# Fitting a nanobody around a target phenylalanine

A phenylalanine sits on a helix of our target, the DUF4878 domain-containing protein from a Planctomycetota bacterium, with hydrophobic neighbours nearby and charged residues at the edges. Facing it is a 117-residue nanobody. Every structure and binding outcome here is a computer prediction, and none has been measured in an assay.

Target sequence: MKKLTPLAVLICLLLSCCGSDGGSESPAEAATAFLEAIQDGDQEDIYNSVVRGEAESFQRIDERLDYNRWEDSDIEEFKIGEVTLDGNRAKVSVTITREVEGKDQKTEELVVCVEEKKKWRVLMSASSPSFIPKAKARD

Starting nanobody: QLQLVESGGGLVQAGGSMRLSCAASGSVSNYLMGWHRQAPGKQRELVAAIFLQMTFDDDSVKGRFTISRDNTKNTVYLQMNSLKVEDTAVYYCAREDVDGGDVPVYWGQGTQVTVSS

Backbone model:
């Protein structure tokens, strides 16, 4: 079995470092990163895709929960639609497909993004509340 | 500046219920809000927190306490059920403006909760 070469390892580390700050080059990319993080249940990717103040507030709650206490996402598919820019804010229309009682339901929902220091991140408080992570009920 | 005023405390029998209210002079909707308590001779401890729809309750209260919020009234609540004598404390509401490492925390004056057996 071949092992990773030193060059391949170095490239992976460099790519990791470049992507670790989060944020996106466009509102559409920011909405995509956020919705993928929600689908995957990846709390670090959620932190990295939302505005700094909201990421810190989410992290304060996440740190106090066992990381397995978040409900799984019910988002099956999403499609990025129209993007409307207004200064440093953007409204990203999204079509969300969820399975409800064995049937696919489609909804038109909103992801709001803000540009902070030339990077776009999701503002959860202005976005559809359906995207906000939910903690499982206590036993 | 921002004012937080707790109410709803008092004397309650063990096993009883009580709801605390925290009226804010400003918005609570997009902030991390918390209920803390301080028993005599102990340090203040966080017992519940809320951000957006995300909530936390500390293991010391084991789901007996539920934090909630009414954004139209700028009010945060703590529903306390199955109260125990060890829940006796002064309860404080806080708003934590988390950003950039310097976090101003706004505190209310507190409300006494006394649980008798």

Numbering runs sequentially along each chain rather than by an antibody scheme. The phenylalanine is target F58, which meets the binder's CDR2 loop. Each step makes two replacements in the best design so far and is judged against it.

## CDR2 and its neighbouring loops

Problem 1: What do L32V and L52K do to target engagement?

Solution: They are predicted to weaken it greatly. Binder L32, in CDR1, rests on target R60 and I61, while binder L52 lies against target M124, S125 and I132. The variant has no reliable pose. Putting lysine's charge on that largely nonpolar patch is a plausible cause, though neither replacement is tested alone.

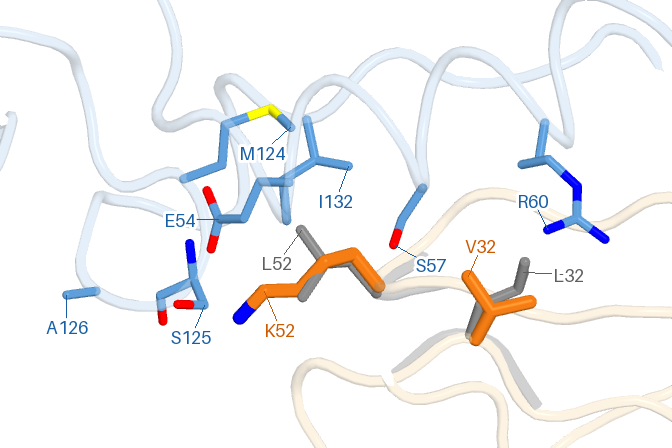
L52K and L32V on the earlier pose, with old side chains gray, new ones orange and target residues, including R60, M124 and I132, blue. Each close-up shows one of several predicted models, with close polar atoms joined by dashes; the discussion ignores those that don't recur across predictions.

Problem 2: How does Q53W with T55F stack up against the starting design?

Solution: Far behind in predicted binding. Binder Q53 touches target I132, and binder T55 only grazes target I61 and A135. The aromatic variant cannot be placed with confidence, perhaps because its rings crowd CDR2.

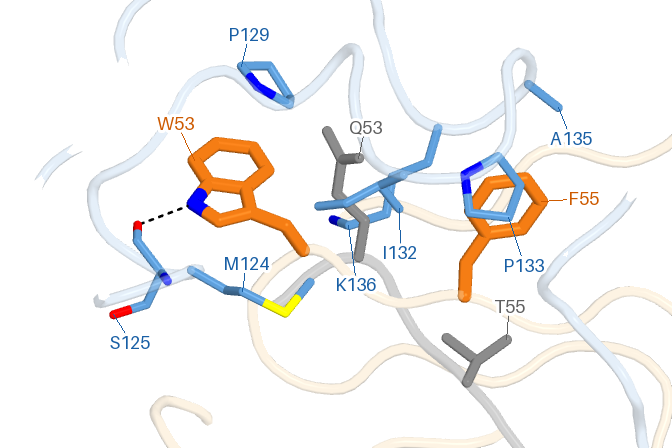
T55F and Q53W near target P129, I132 and A135.

Problem 3: V98F with D99E makes a better binder. Agree or disagree?

Solution: Disagree; modelled binding is worse. In CDR3, binder position 98 trades target E56 for G53, E54 and S57, while binder position 99 gives up its faint contact with target E56. Elsewhere, binder L32 loses target R60 and binder L52 loses target M124, suggesting that the ring fits at the expense of other packing.

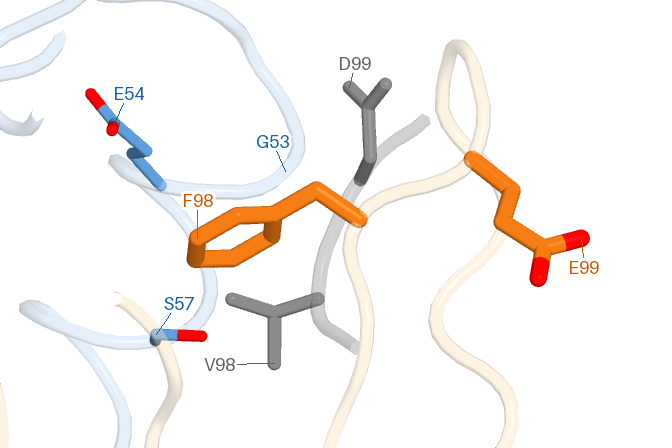
V98F and D99E by target G53, E54 and S57, with the old binder laid onto the new pose.

Problem 4: Are M54Y and V98F predicted to strengthen or weaken binding?

Solution: They are predicted to weaken it severely. Binder M54 nestles against target F58, I61 and W70, and binder V98 against target E56. No convincing complex emerges after the change. Methionine can bend to fit, whereas tyrosine's rigid ring may need more room.

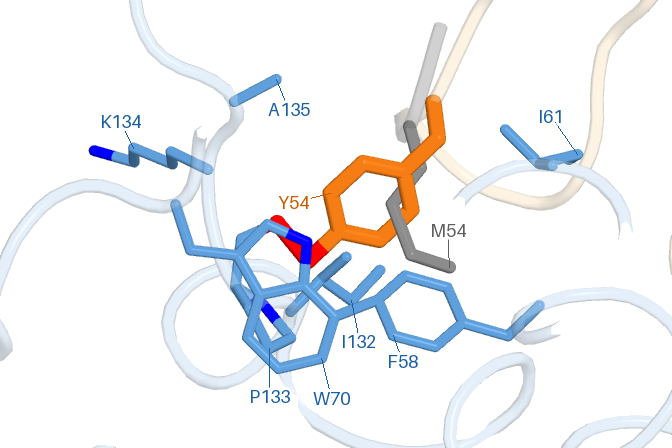
M54Y beside target F58, I61 and W70.

Problem 5: What consequence do L52N and D57M have for engagement?

Solution: Expect much weaker engagement. Asparagine brings a polar group to the position facing target M124 and I132, and methionine cannot keep binder D57's salt bridge to target R138. Either could explain why the pose becomes uncertain. The starting design stays in place.

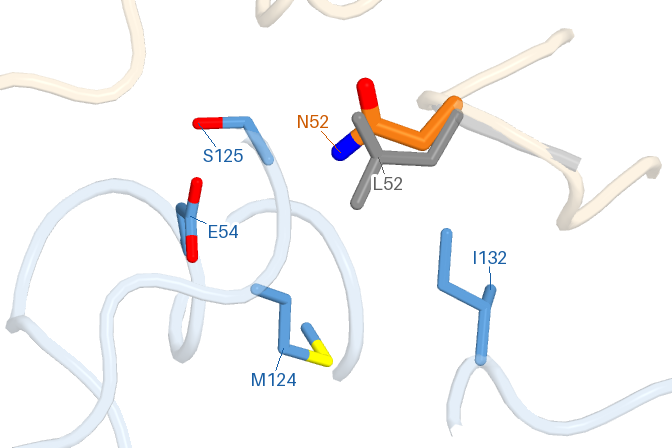
L52N on the earlier pose, near target M124, S125 and I132.

## Around target F58

Problem 6: How does M54A with V98T compare with the best design so far?

Solution: It comes out ahead in predicted binding, and both replacements carry forward. Binder A54 keeps contact with target F58 but lets go of I61 and W70. Binder T98 still touches target E56, adds packing on target G53, and hydrogen bonds to that glycine's backbone and to target S57. Threonine offers valine's branched shape plus a hydroxyl, which seems to suit this polar stretch, though the gain belongs to the pair.

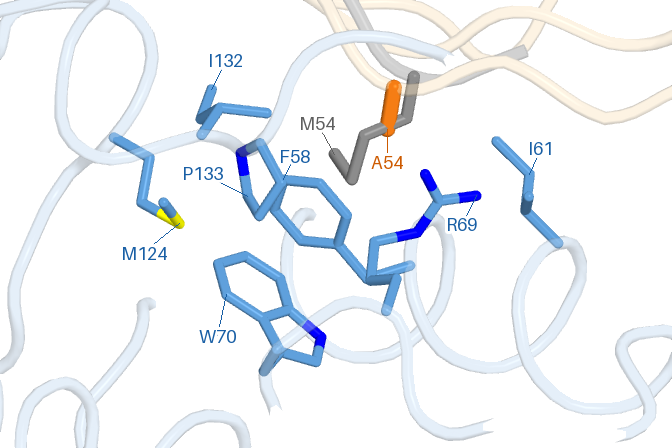
M54A beside target F58, I61 and W70.

Problem 7: Adding F51S and T55R improves binding. Agree or disagree?

Solution: Disagree; computed binding is far worse, with no dependable pose. Binder F51 covers target E54, S57 and F58, a surface serine is probably too small to span. Binder T55 has a backbone hydrogen bond with target R69, so arginine there may bring like charges together.

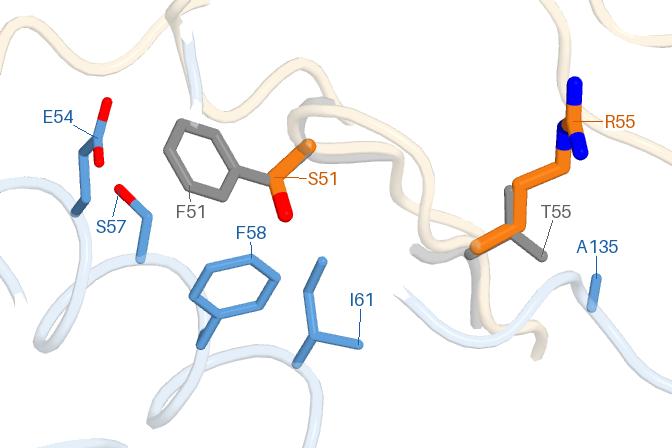
F51S and T55R on the earlier pose, near target E54, S57 and F58.

Problem 8: Should L52F and Q53D strengthen or weaken binding?

Solution: They are predicted to weaken it sharply. Binder L52 now fits among target F58, M124, S125 and I132, and binder Q53 leans on target P129 and I132. The variant's placement is unresolved. The ring may be too bulky, and aspartate's charge poorly suited to nonpolar neighbours.

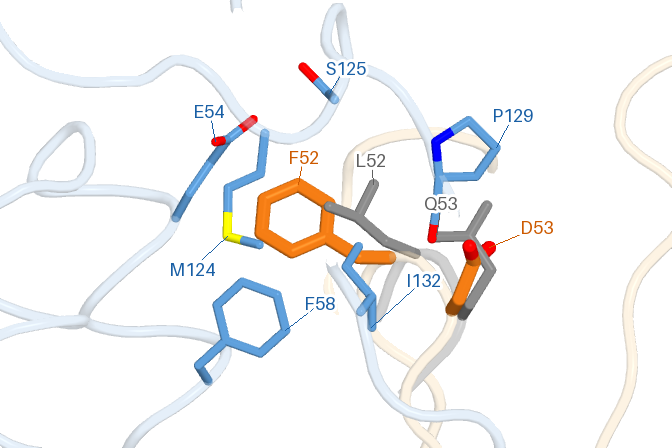
L52F and Q53D on the earlier pose, near target F58, P129 and I132.

## The charged rim and the hydrophobic patch

Problem 9: What happens to engagement with D57Y and E96Q?

Solution: It is expected to fall steeply. Binder D57 pairs with target R138, and binder E96 with target R60. Neutral side chains cannot form these salt bridges, which may be why no trustworthy pose remains.

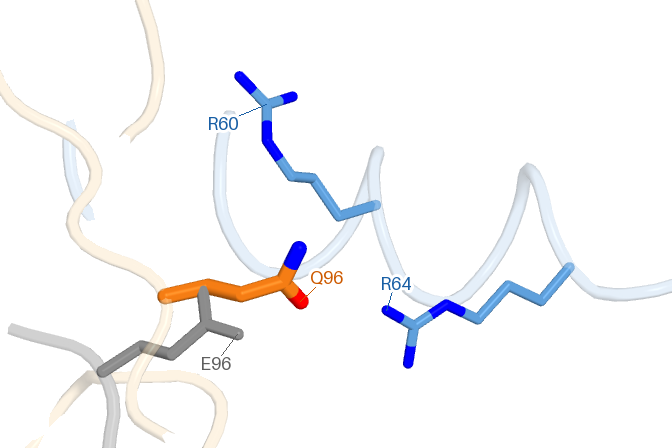
E96Q near target R60 and R64.

Problem 10: Where does A54Y with D99E stand against the best design so far?

Solution: Far behind in modelled binding, and without a clear pose. Binder A54 sits against target F58, while binder D99 merely brushes target E56. As in step 4, crowding by tyrosine is a reasonable suspect.

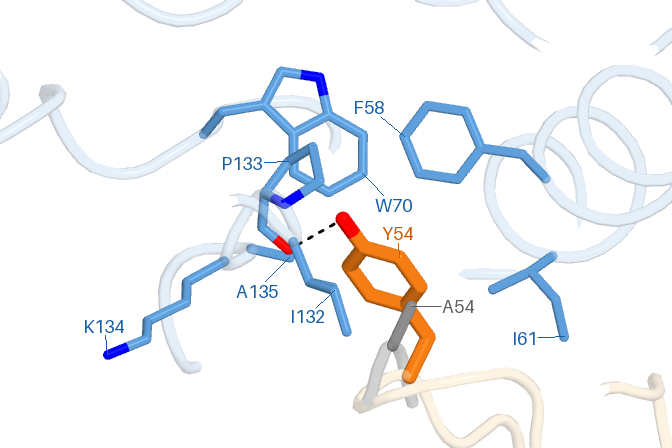
A54Y among target F58, I61, W70 and I132.

Problem 11: L52F with A54Y gives a better binder. Agree or disagree?

Solution: Disagree; it is predicted to bind far worse. Binder L52 and A54 both touch target F58, so enlarging them together probably overfills the space around its ring. The variant finds no convincing seat.

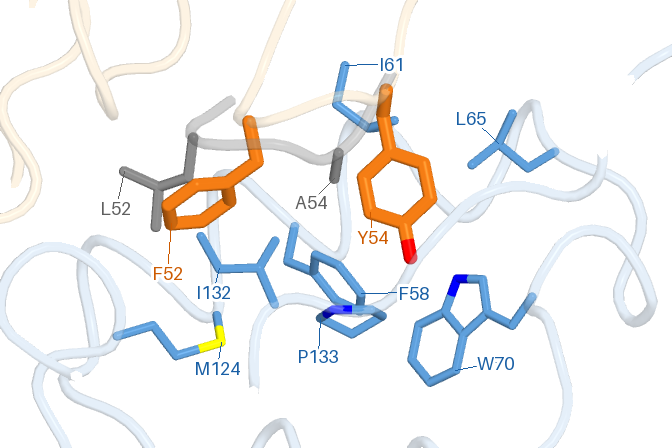
A54Y and L52F around target F58, W70 and M124.

## The target helix and the surface beside it

Problem 12: Are L32I and T98S expected to strengthen or weaken binding?

Solution: They are expected to weaken it. Binder I32 keeps target I61 but exchanges R60 for S57. Binder S98 only skims target G53 and S57, without threonine's hydrogen bonds. Serine has a hydroxyl too, so threonine's methyl group may help hold it in position.

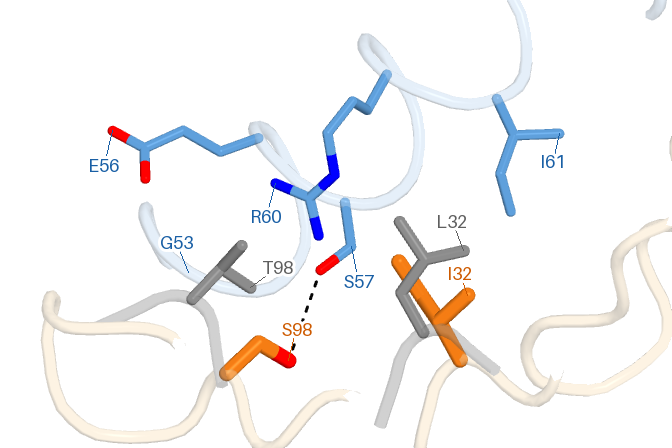
T98S and L32I along target G53, S57, R60 and I61.

Problem 13: How do F51V and Q53M affect engagement?

Solution: Predicted engagement is much weaker, and the pose is uncertain. Valine is hydrophobic but probably cannot match binder F51's reach across target E54, S57 and F58. Methionine also removes binder Q53's amide beside target P129 and I132.

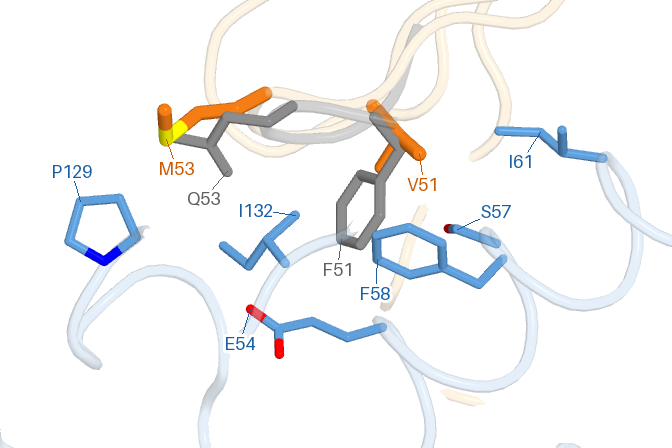
F51V and Q53M near target E54, F58, P129 and I132.

Problem 14: How does L32I with G100R measure up to the best design so far?

Solution: It falls far behind in computed binding. Binder I32 again swaps target R60 for S57, and binder position 100 goes from grazing target E56 to grazing G53. The pose shifts, separating binder F51, L52 and T98 from target S57, F58 and E56 respectively. New contacts, including a hydrogen bond from binder Q53 to target P129's backbone, apparently do not compensate.

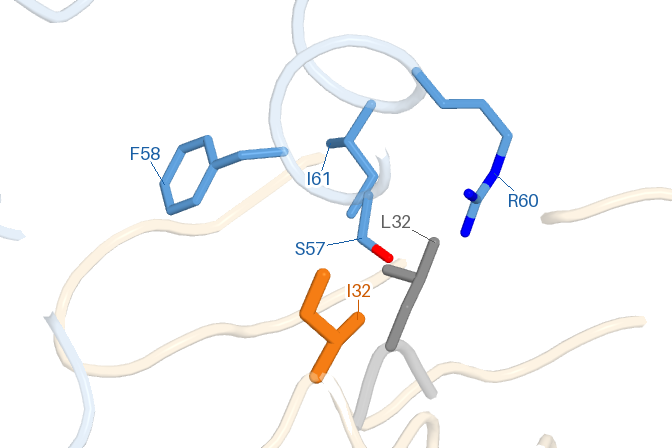
L32I beside target S57, R60 and I61.

Problem 15: F51L with A54F binds better. Agree or disagree?

Solution: Disagree; predicted binding is far worse. Both binder positions touch target F58, and moving the ring from one to the other leaves no reliable pose. The surface seems to accommodate bulk at binder position 51 more readily than at 54.

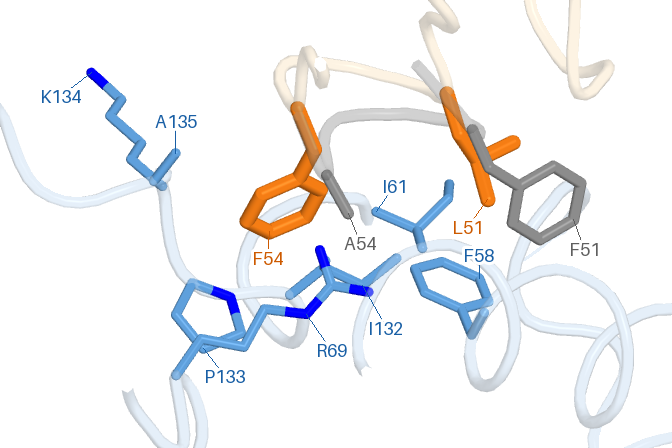
A54F and F51L near target F58, I61 and I132.

Problem 16: Do D57Y and T98F strengthen or weaken predicted binding?

Solution: They weaken predicted binding greatly, and the pose moves. Binder Y57 loses the salt bridge to target R138 and finds no lasting partner. Binder F98 touches target G53, but its ring cannot supply threonine's hydrogen bonds. Both losses plausibly contribute.

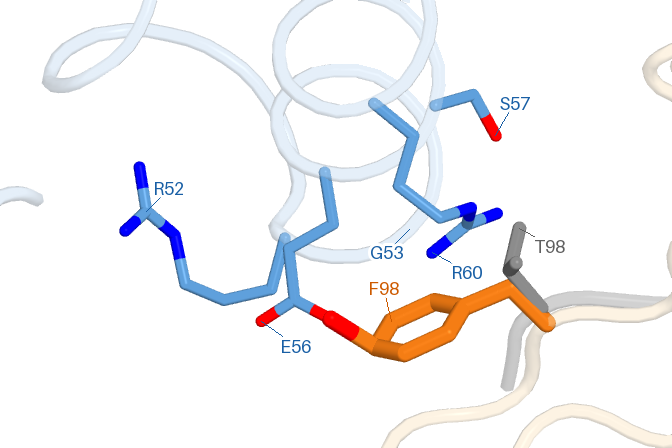
T98F near target G53, E56 and S57.

Problem 17: What do N30V and L52V mean for engagement?

Solution: Engagement is predicted to be stronger, and both replacements are kept. In CDR1, binder V30 only brushes target S125, where asparagine packs against it. Binder V52 keeps target S125 and I132, releases F58 and M124, and gains P129.

The pose shifts: binder F51 leaves target S57 and reaches M124 and S125, binder A49 meets target I61, and binder L32 parts from target R60 and I61. A shorter hydrophobic side chain at 52 may let the neighbouring ring settle in, although the replacements' effects cannot be separated.

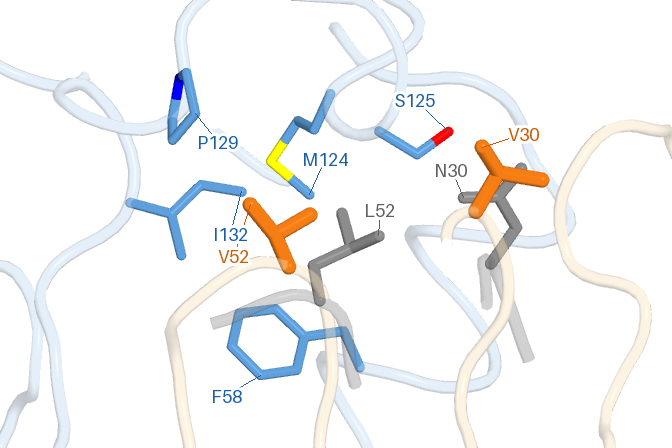
L52V and N30V near target M124, S125, P129 and I132.

## The whole interface

The best design overall carries N30V, L52V, M54A and V98T. It has a confidently modelled interface and is predicted to bind far better than the start.

Final nanobody: QLQLVESGGGLVQAGGSMRLSCAASGSVSVYLMGWHRQAPGKQRELVAAIFVQATFDDDSVKGRFTISRDNTKNTVYLQMNSLKVEDTAVYYCAREDTDGGDVPVYWGQGTQVTVSS

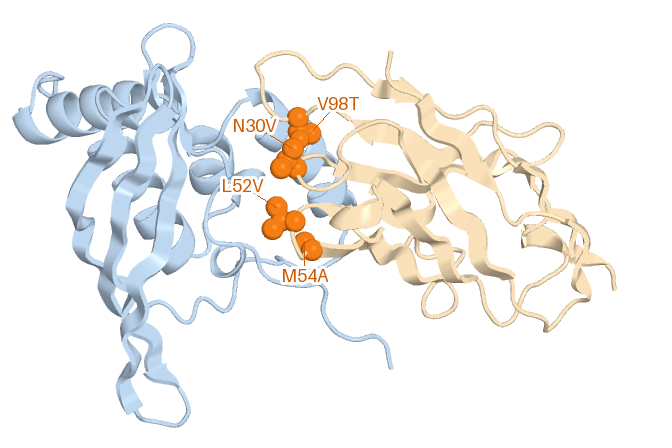
The final complex, with the target pale blue, the binder pale orange and side chains that differ from the start as orange spheres.

What does this target want? Because the replacements come in pairs, preferences at single positions remain inferences. At the centre, the predictions favor an aromatic ring at binder 51 and a small residue at 54, both against target F58, with a compact hydrophobic side chain at binder 52. Binder Q53 is worth keeping, as it ends up hydrogen bonded to the backbone of target P129 and I132.

At the rim, they favor acids at binder 57 and 96, paired with target R138 and R60, along with leucine at binder 32 and threonine at binder 98. They disfavor aromatic rings at binder 52, 54 and 98, polar or charged groups at 52, shrinking 51, and giving up the salt bridges.